The starting design was a 120-residue nanobody directed at a HicB-like antitoxin domain-containing protein. All structures and effects reported here came from computer prediction, with nothing measured.

Target sequence: MKKHYKTLFEPQDEGGYTVTVPSLPGCISEGDSFDEALANIKEAIALYIESLKADGLPAPEENHLFLEIETYIEETTGA

Starting nanobody, numbered sequentially rather than by an antibody scheme: QVQLQESGGGLVQAGGSLRLSCAASGSTFRLYSMGWYRQAPGKEREFVAGIFGERYRFYADSVKGRFTISRDNDTVYLQMNSLKPEDTAVYYCAADTSRSAVIYAPFDYWGQGTQVTVSS

Predicted structure:
Amino acid sequence: MKKHYKTLFEPQDEGGYTVTVPSLPGCISEGDSFDEALANIKEAIALYIESLKADGLPAPEENHLFLEIETYIEETTGA
Amino acid sequence: QVQLQESGGGLVQAGGSLRLSCAASGSTFRLYSMGWYRQAPGKEREFVAGIFGERYRFYADSVKGRFTISRDNDTVYLQMNSLKPEDTAVYYCAADTSRSAVIYAPFDYWGQGTQVTVSS
Repeated sequence: MKKHYKTLFEPQDEGGYTVTVPSLPGCISEGDSFDEALANIKEAIALYIESLKADGLPAPEENHLFLEIETYIEETTGA
Repeated sequence: QVQLQESGGGLVQAGGSLRLSCAASGSTFRLYSMGWYRQAPGKEREFVAGIFGERYRFYADSVKGRFTISRDNDTVYLQMNSLKPEDTAVYYCAADTSRSAVIYAPFDYWGQGTQVTVSS
């Protein structure tokens, strides 16, 4: 069954990403590249859902609203 | 193999504080996840708090605002404030070398546990 999850990819200082899933608290992965981090978080999500089912717990509901907004800001002039 | 040693447990009155420590040794790989679970008599072991890397912290709802997890390399700490009798349990340190963590799935490595008893 195909399901969609919103994810946050945070770049690491040393390269690669740490990935969290806002709708699944306590589900997190890290990878040395975007592709590795993506693969790792997919496996972590599957395990998270399996573990909840094994415990008889419902999946958490998504209640975050993610918006991209446009606004005006003053530029700092470095000279 | 990774060995985990807890310390800091004991008897404390309700409203009091304790700080648990757990030192890991024997790992040839980075311990991406470290955390604390607890088990009260006759109950299932439950997640208390976890830290992934240096700064991604997770808490069970029952301890949020009262407990703080922190980490220094392969030593993890749990500061427990405003303790209640229902916090009485054996507290287990856990760690994992996986680059992924799921709080509802078991970690690979576990300590022997330290008793925390909160009297009313």

CDR3 lay along a target strand and the adjoining loop, with binder R99, A101 and I103 making backbone hydrogen bonds to target E30, I28 and G26. R99 also formed salt bridges with target E30, D32 and E36, while binder V102, Y104 and A105 rested against the helix carrying A44, L47, Y48 and L52. From CDR2, F52, Y56 and F58 covered the target's sheet around I28, and R55 paired with target E10. This design was the first reference.

## Variant 1: F52D/A105L

F52D/A105L produced a large predicted loss, with no reliable pose. Binder F52 had covered target I28, S29 and E30, and A105 had touched target L47. Aspartate probably removed useful packing while bringing negative charge near E30, although the two swaps were not separated.

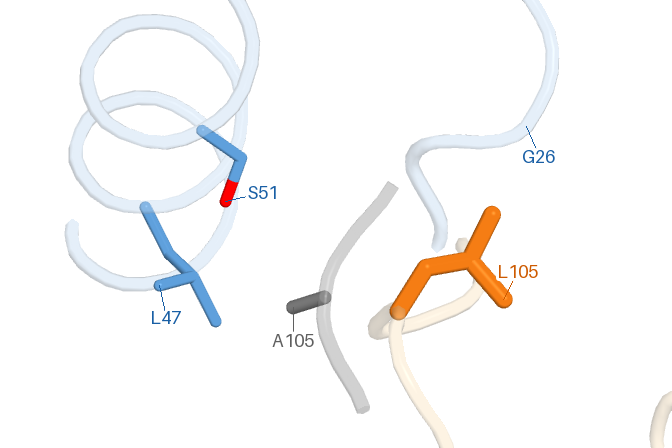
A105L, laid onto the earlier design's pose, near target G26, L47 and S51, with the old side chain gray, the new one orange and target residues blue. Only one of the repeated predictions is pictured each time, with dashes for its possible hydrogen bonds; the text counts only contacts that most of the models share.

## Variant 2: Y32L

Y32L left predicted affinity essentially unchanged, and the reference stayed. Leucine at this CDR1 position packed against target E30 as tyrosine had, suggesting that the contact did not need an aromatic ring.

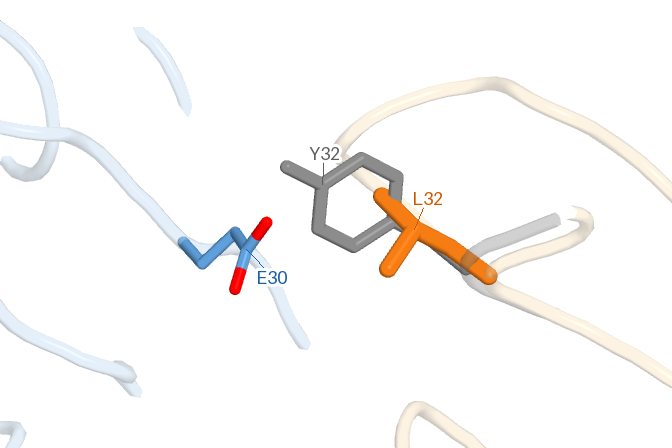
Y32L beside target E30.

## Variant 3: F58N/Y104I

With F58N/Y104I, predicted binding was far weaker and the model found no dependable placement. Binder F58 had lain on target G26 and I28, and Y104 on target Y48 and L52. Losing both rings plausibly stripped packing from two separate patches, but their shares of the loss were unknown.

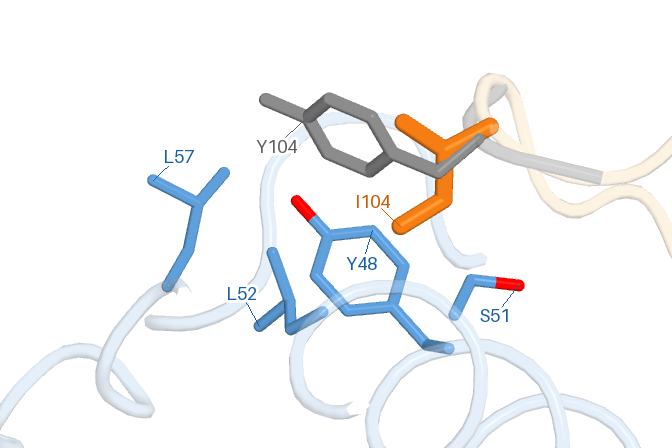
Y104I among target Y48, S51, L52 and L57.

## Variant 4: F58Y/Y104R

F58Y/Y104R came out behind in the prediction. Binder Y58 kept the phenylalanine's contacts. R104 still touched target Y48 and L52, adding a hydrogen bond to S51 and a salt bridge to D55, while binder Y56 lost its packing on target I28. The new polar links may have been poor compensation for an aromatic ring on a largely hydrophobic patch.

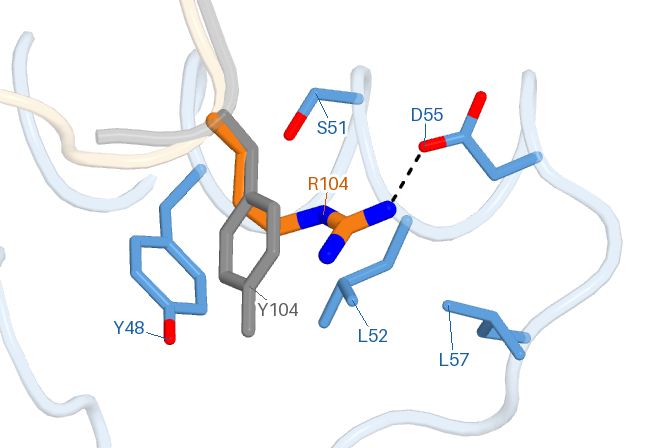
Y104R with target Y48, S51, L52, D55 and L57.

## Variant 5: Y56K

Y56K lowered predicted affinity. The binder's tyrosine had hydrogen-bonded to target E10 and covered T18, T20 and I28. Lysine formed a salt bridge with E10 but lost T20, and binder R55 lost its own bridge to E10. The swap seemed to exchange one charge partner for another while giving up a broad ring.

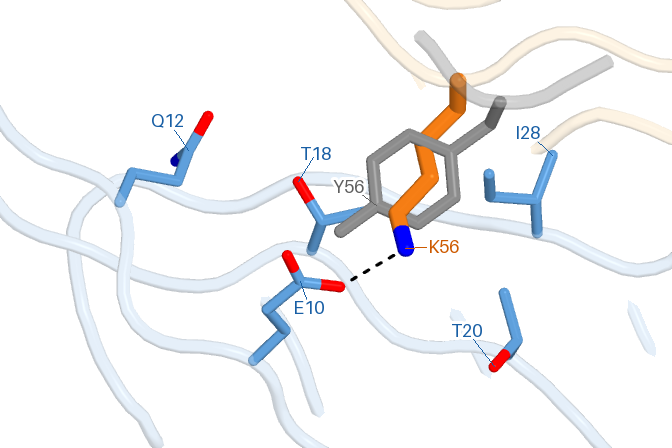
Y56K with target E10, Q12, T18, T20 and I28.

## Variant 6: I103R

The calculation disfavored I103R. Arginine retained the backbone hydrogen bond and packing with target G26, and only the contact between binder R99 and target G31 disappeared. So small a difference did little to explain the result.

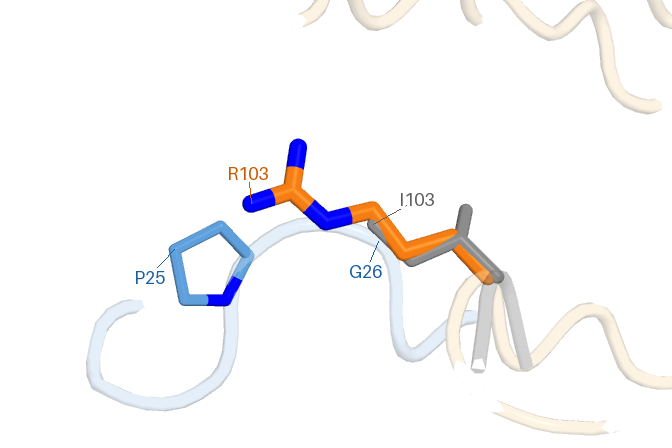
I103R next to target P25 and G26.

## Variant 7: Y56V/R99K

Predicted affinity was much lower for Y56V/R99K, whose pose could not be trusted. Valine lacked the reach and hydroxyl that binder Y56 had used at target E10, whereas lysine preserved the charge facing target E30, D32 and E36. Chemistry therefore pointed toward Y56V, without isolating it.

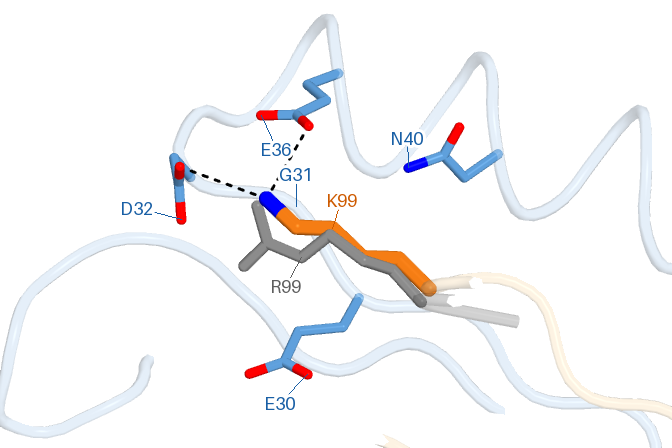
R99K near target E30, G31, D32, E36 and N40.

## Variant 8: Y104H

Predicted binding was weaker with Y104H. Histidine still packed on target Y48 and L52 and added a hydrogen bond to Y48. Its smaller, more polar ring may have covered this part of the helix less well.

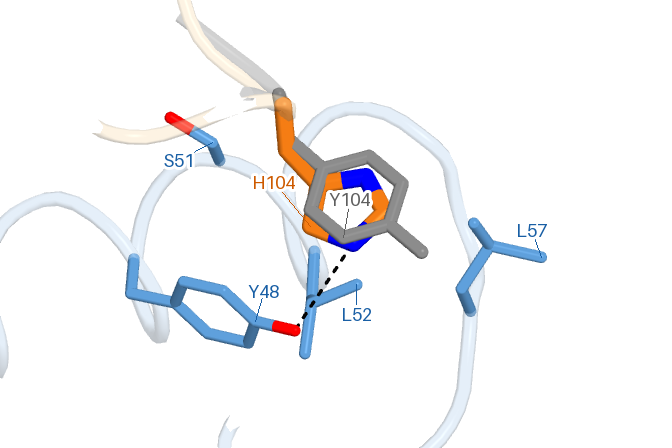
Y104H among target Y48, S51, L52 and L57.

## Variant 9: I103A

I103A gave a predicted loss and left the pose uncertain. Alanine could in principle make the same backbone hydrogen bond to target G26, so the isoleucine side chain probably mattered, through packing or by holding CDR3 in shape.

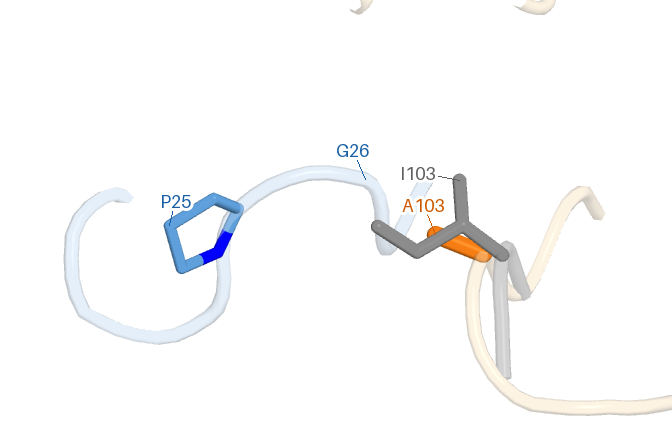
I103A next to target P25 and G26.

## Variant 10: A105I

A105I raised predicted affinity and became the reference. Alanine had touched only target L47, while isoleucine also reached S51, perhaps filling space along the helix. Binder S100 shifted from target S29 to N40 and E43, and binder Y104 lost contact with target Y48, so the benefit may have involved a wider adjustment of the loop.

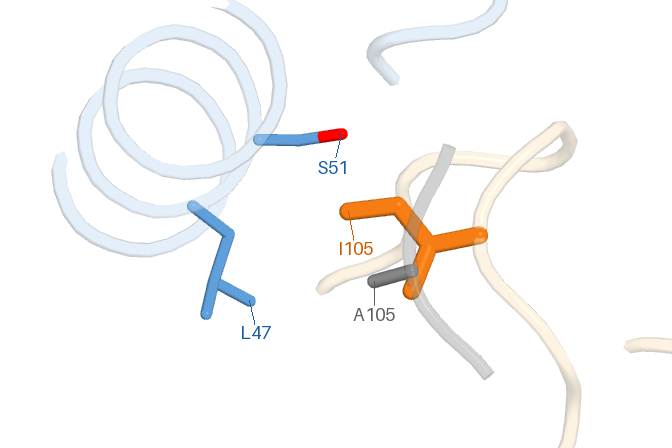
A105I against target L47 and S51.

## Variant 11: A101S

A101S made no appreciable difference to predicted binding and was not kept. Serine preserved the backbone hydrogen bond to target I28, and its hydroxyl found no target partner, consistent with a position acting mainly through its backbone.

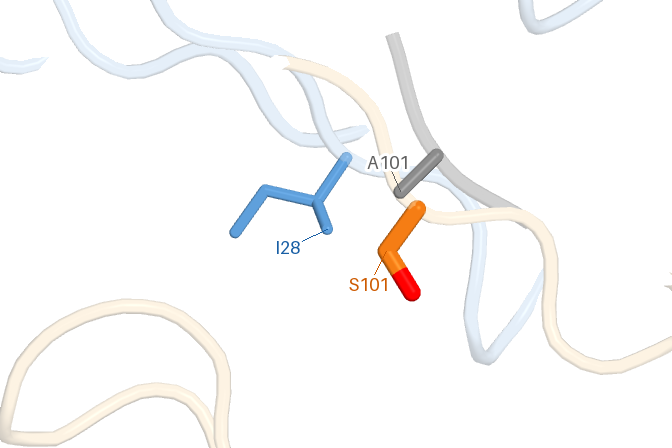
A101S beside target I28.

## Variant 12: F58Y/R99K

F58Y/R99K came out ahead in the prediction, and both swaps joined A105I in the reference. Binder Y58 touched target G26 but no longer I28. K99 kept the backbone hydrogen bond to target E30 and the salt bridges to D32 and E36, losing the E30 bridge and the G31 contact. These contacts did not explain the gain, and neither swap could be credited alone. Both had appeared in disfavored pairs, showing how little a pair reveals about each member.

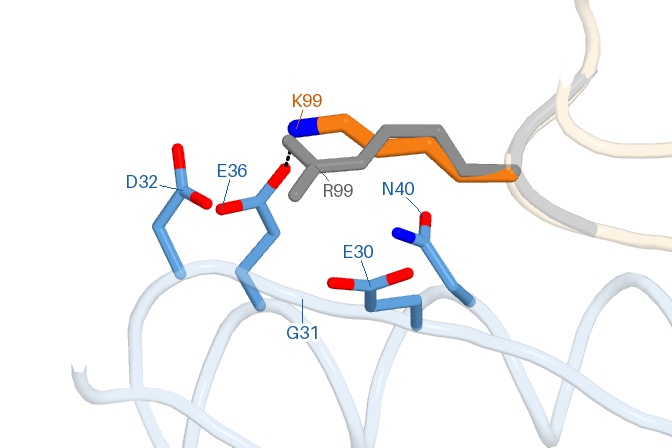
R99K with target E30, G31, D32, E36 and N40.

## Variant 13: G53R

Predicted affinity held roughly level with G53R, so glycine stayed. This CDR2 position had made no steady contact, whereas arginine hydrogen-bonded to target Q12 and T18 and formed a salt bridge with E14. Binder K99 also replaced binder R30 as the charge partner of target E30. The cost of desolvating and ordering a long side chain may have offset the added bonds.

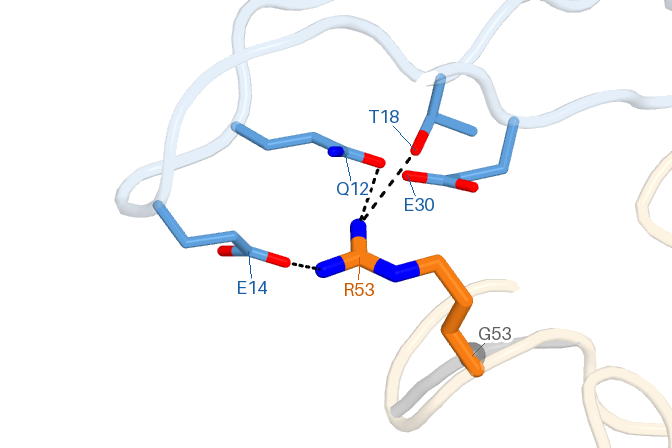
G53R with target Q12, E14, T18 and E30.

## Variant 14: S100N

S100N brought a predicted gain and was carried into the reference. Serine had hydrogen-bonded to target E43 and the backbone of N40. Asparagine instead bonded to target S29 and packed on N40 and A44, spanning strand and helix. Binder V102 and I103 gained contacts with target A44 and Y48 respectively, although binder I105 left target S51. The larger amide may have seated CDR3 more snugly.

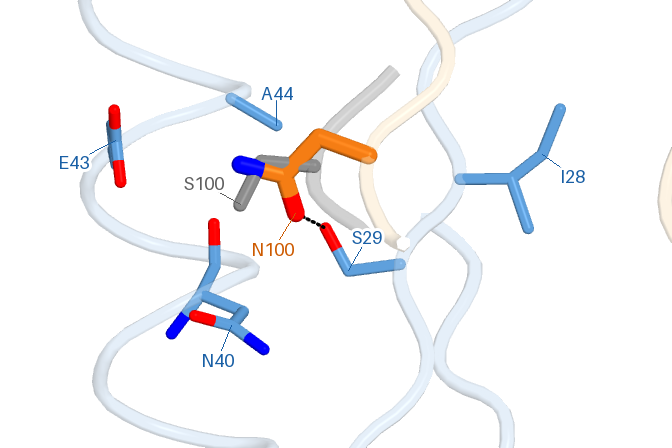
S100N among target I28, S29, N40, E43 and A44.

## Variant 15: Y104F

Y104F was disfavored by the calculation. Phenylalanine packed on target Y48, S51 and L52 just as tyrosine had. The hydroxyl evidently contributed something, but the contacts did not reveal what.

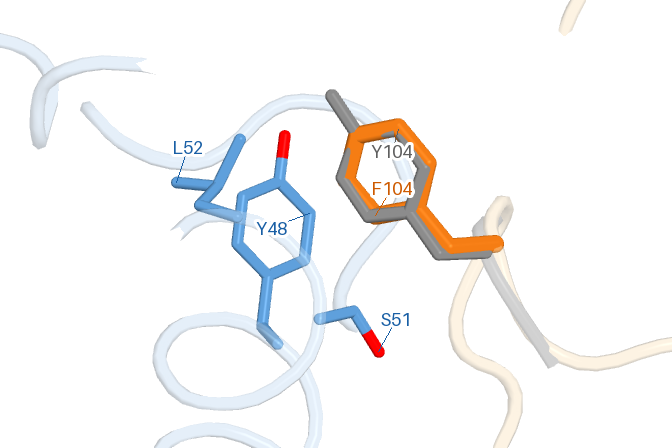
Y104F against target Y48, S51 and L52.

## Variant 16: I103L/Y104F

For I103L/Y104F, predicted binding was weaker. Binder L103 kept its backbone hydrogen bond to target G26 but stopped packing on G26 and Y48, and F104 retained only target Y48. Binder N100 also lost its bond to target S29. Leucine's different branching may have loosened the loop, though Y104F alone had already caused a predicted loss.

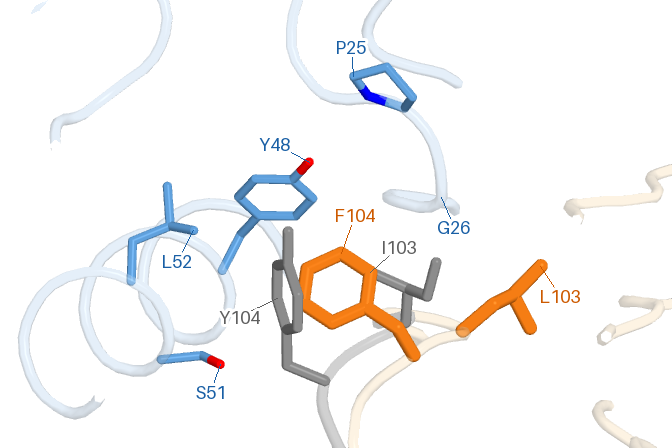
I103L/Y104F with target P25, G26, Y48, S51 and L52.

## What this target wants from a binder

The best design was variant 14, carrying F58Y/R99K/S100N/A105I. Its predicted binding was far stronger than that of the start, and its interface was modelled with confidence.

Final sequence: QVQLQESGGGLVQAGGSLRLSCAASGSTFRLYSMGWYRQAPGKEREFVAGIFGERYRYYADSVKGRFTISRDNDTVYLQMNSLKPEDTAVYYCAADTSKNAVIYIPFDYWGQGTQVTVSS

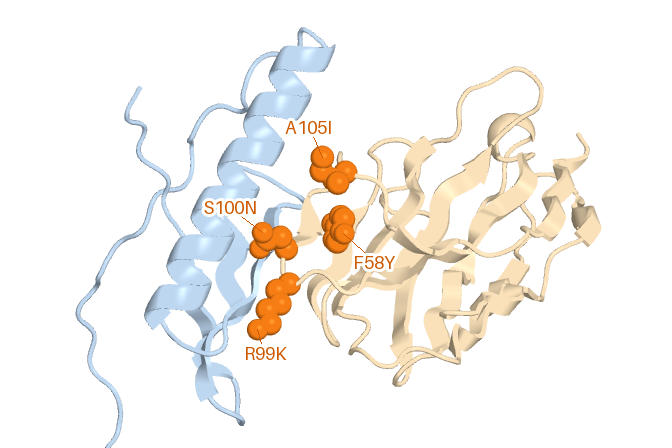
The whole final complex, with the target pale blue, the binder pale orange and side chains that differ from the start shown as orange spheres.

The predictions favored a CDR3 backbone paired with target G26, I28 and E30 through binder positions 103, 101 and 99. Around that anchor they favored a positive charge at 99 facing target D32 and E36, asparagine at 100 between strand and helix, and a small residue at 101. Toward the helix, the preferred binder set was V102 (never varied), isoleucine at 103 and specifically tyrosine at 104. Isoleucine outperformed alanine at 105, although it made no steady target contact in the final model.

Over the target's sheet, the favored designs kept aromatic rings at binder 52, 56 and 58, with R55 and Y56 engaging target E10. Only position 56 among those rings was tested alone.

The calculations argued against replacing binder I103 or Y104, and against trading interface rings for small or charged side chains. Extra hydrogen bonds and salt bridges at binder 53, 56 and 104 brought no predicted gain.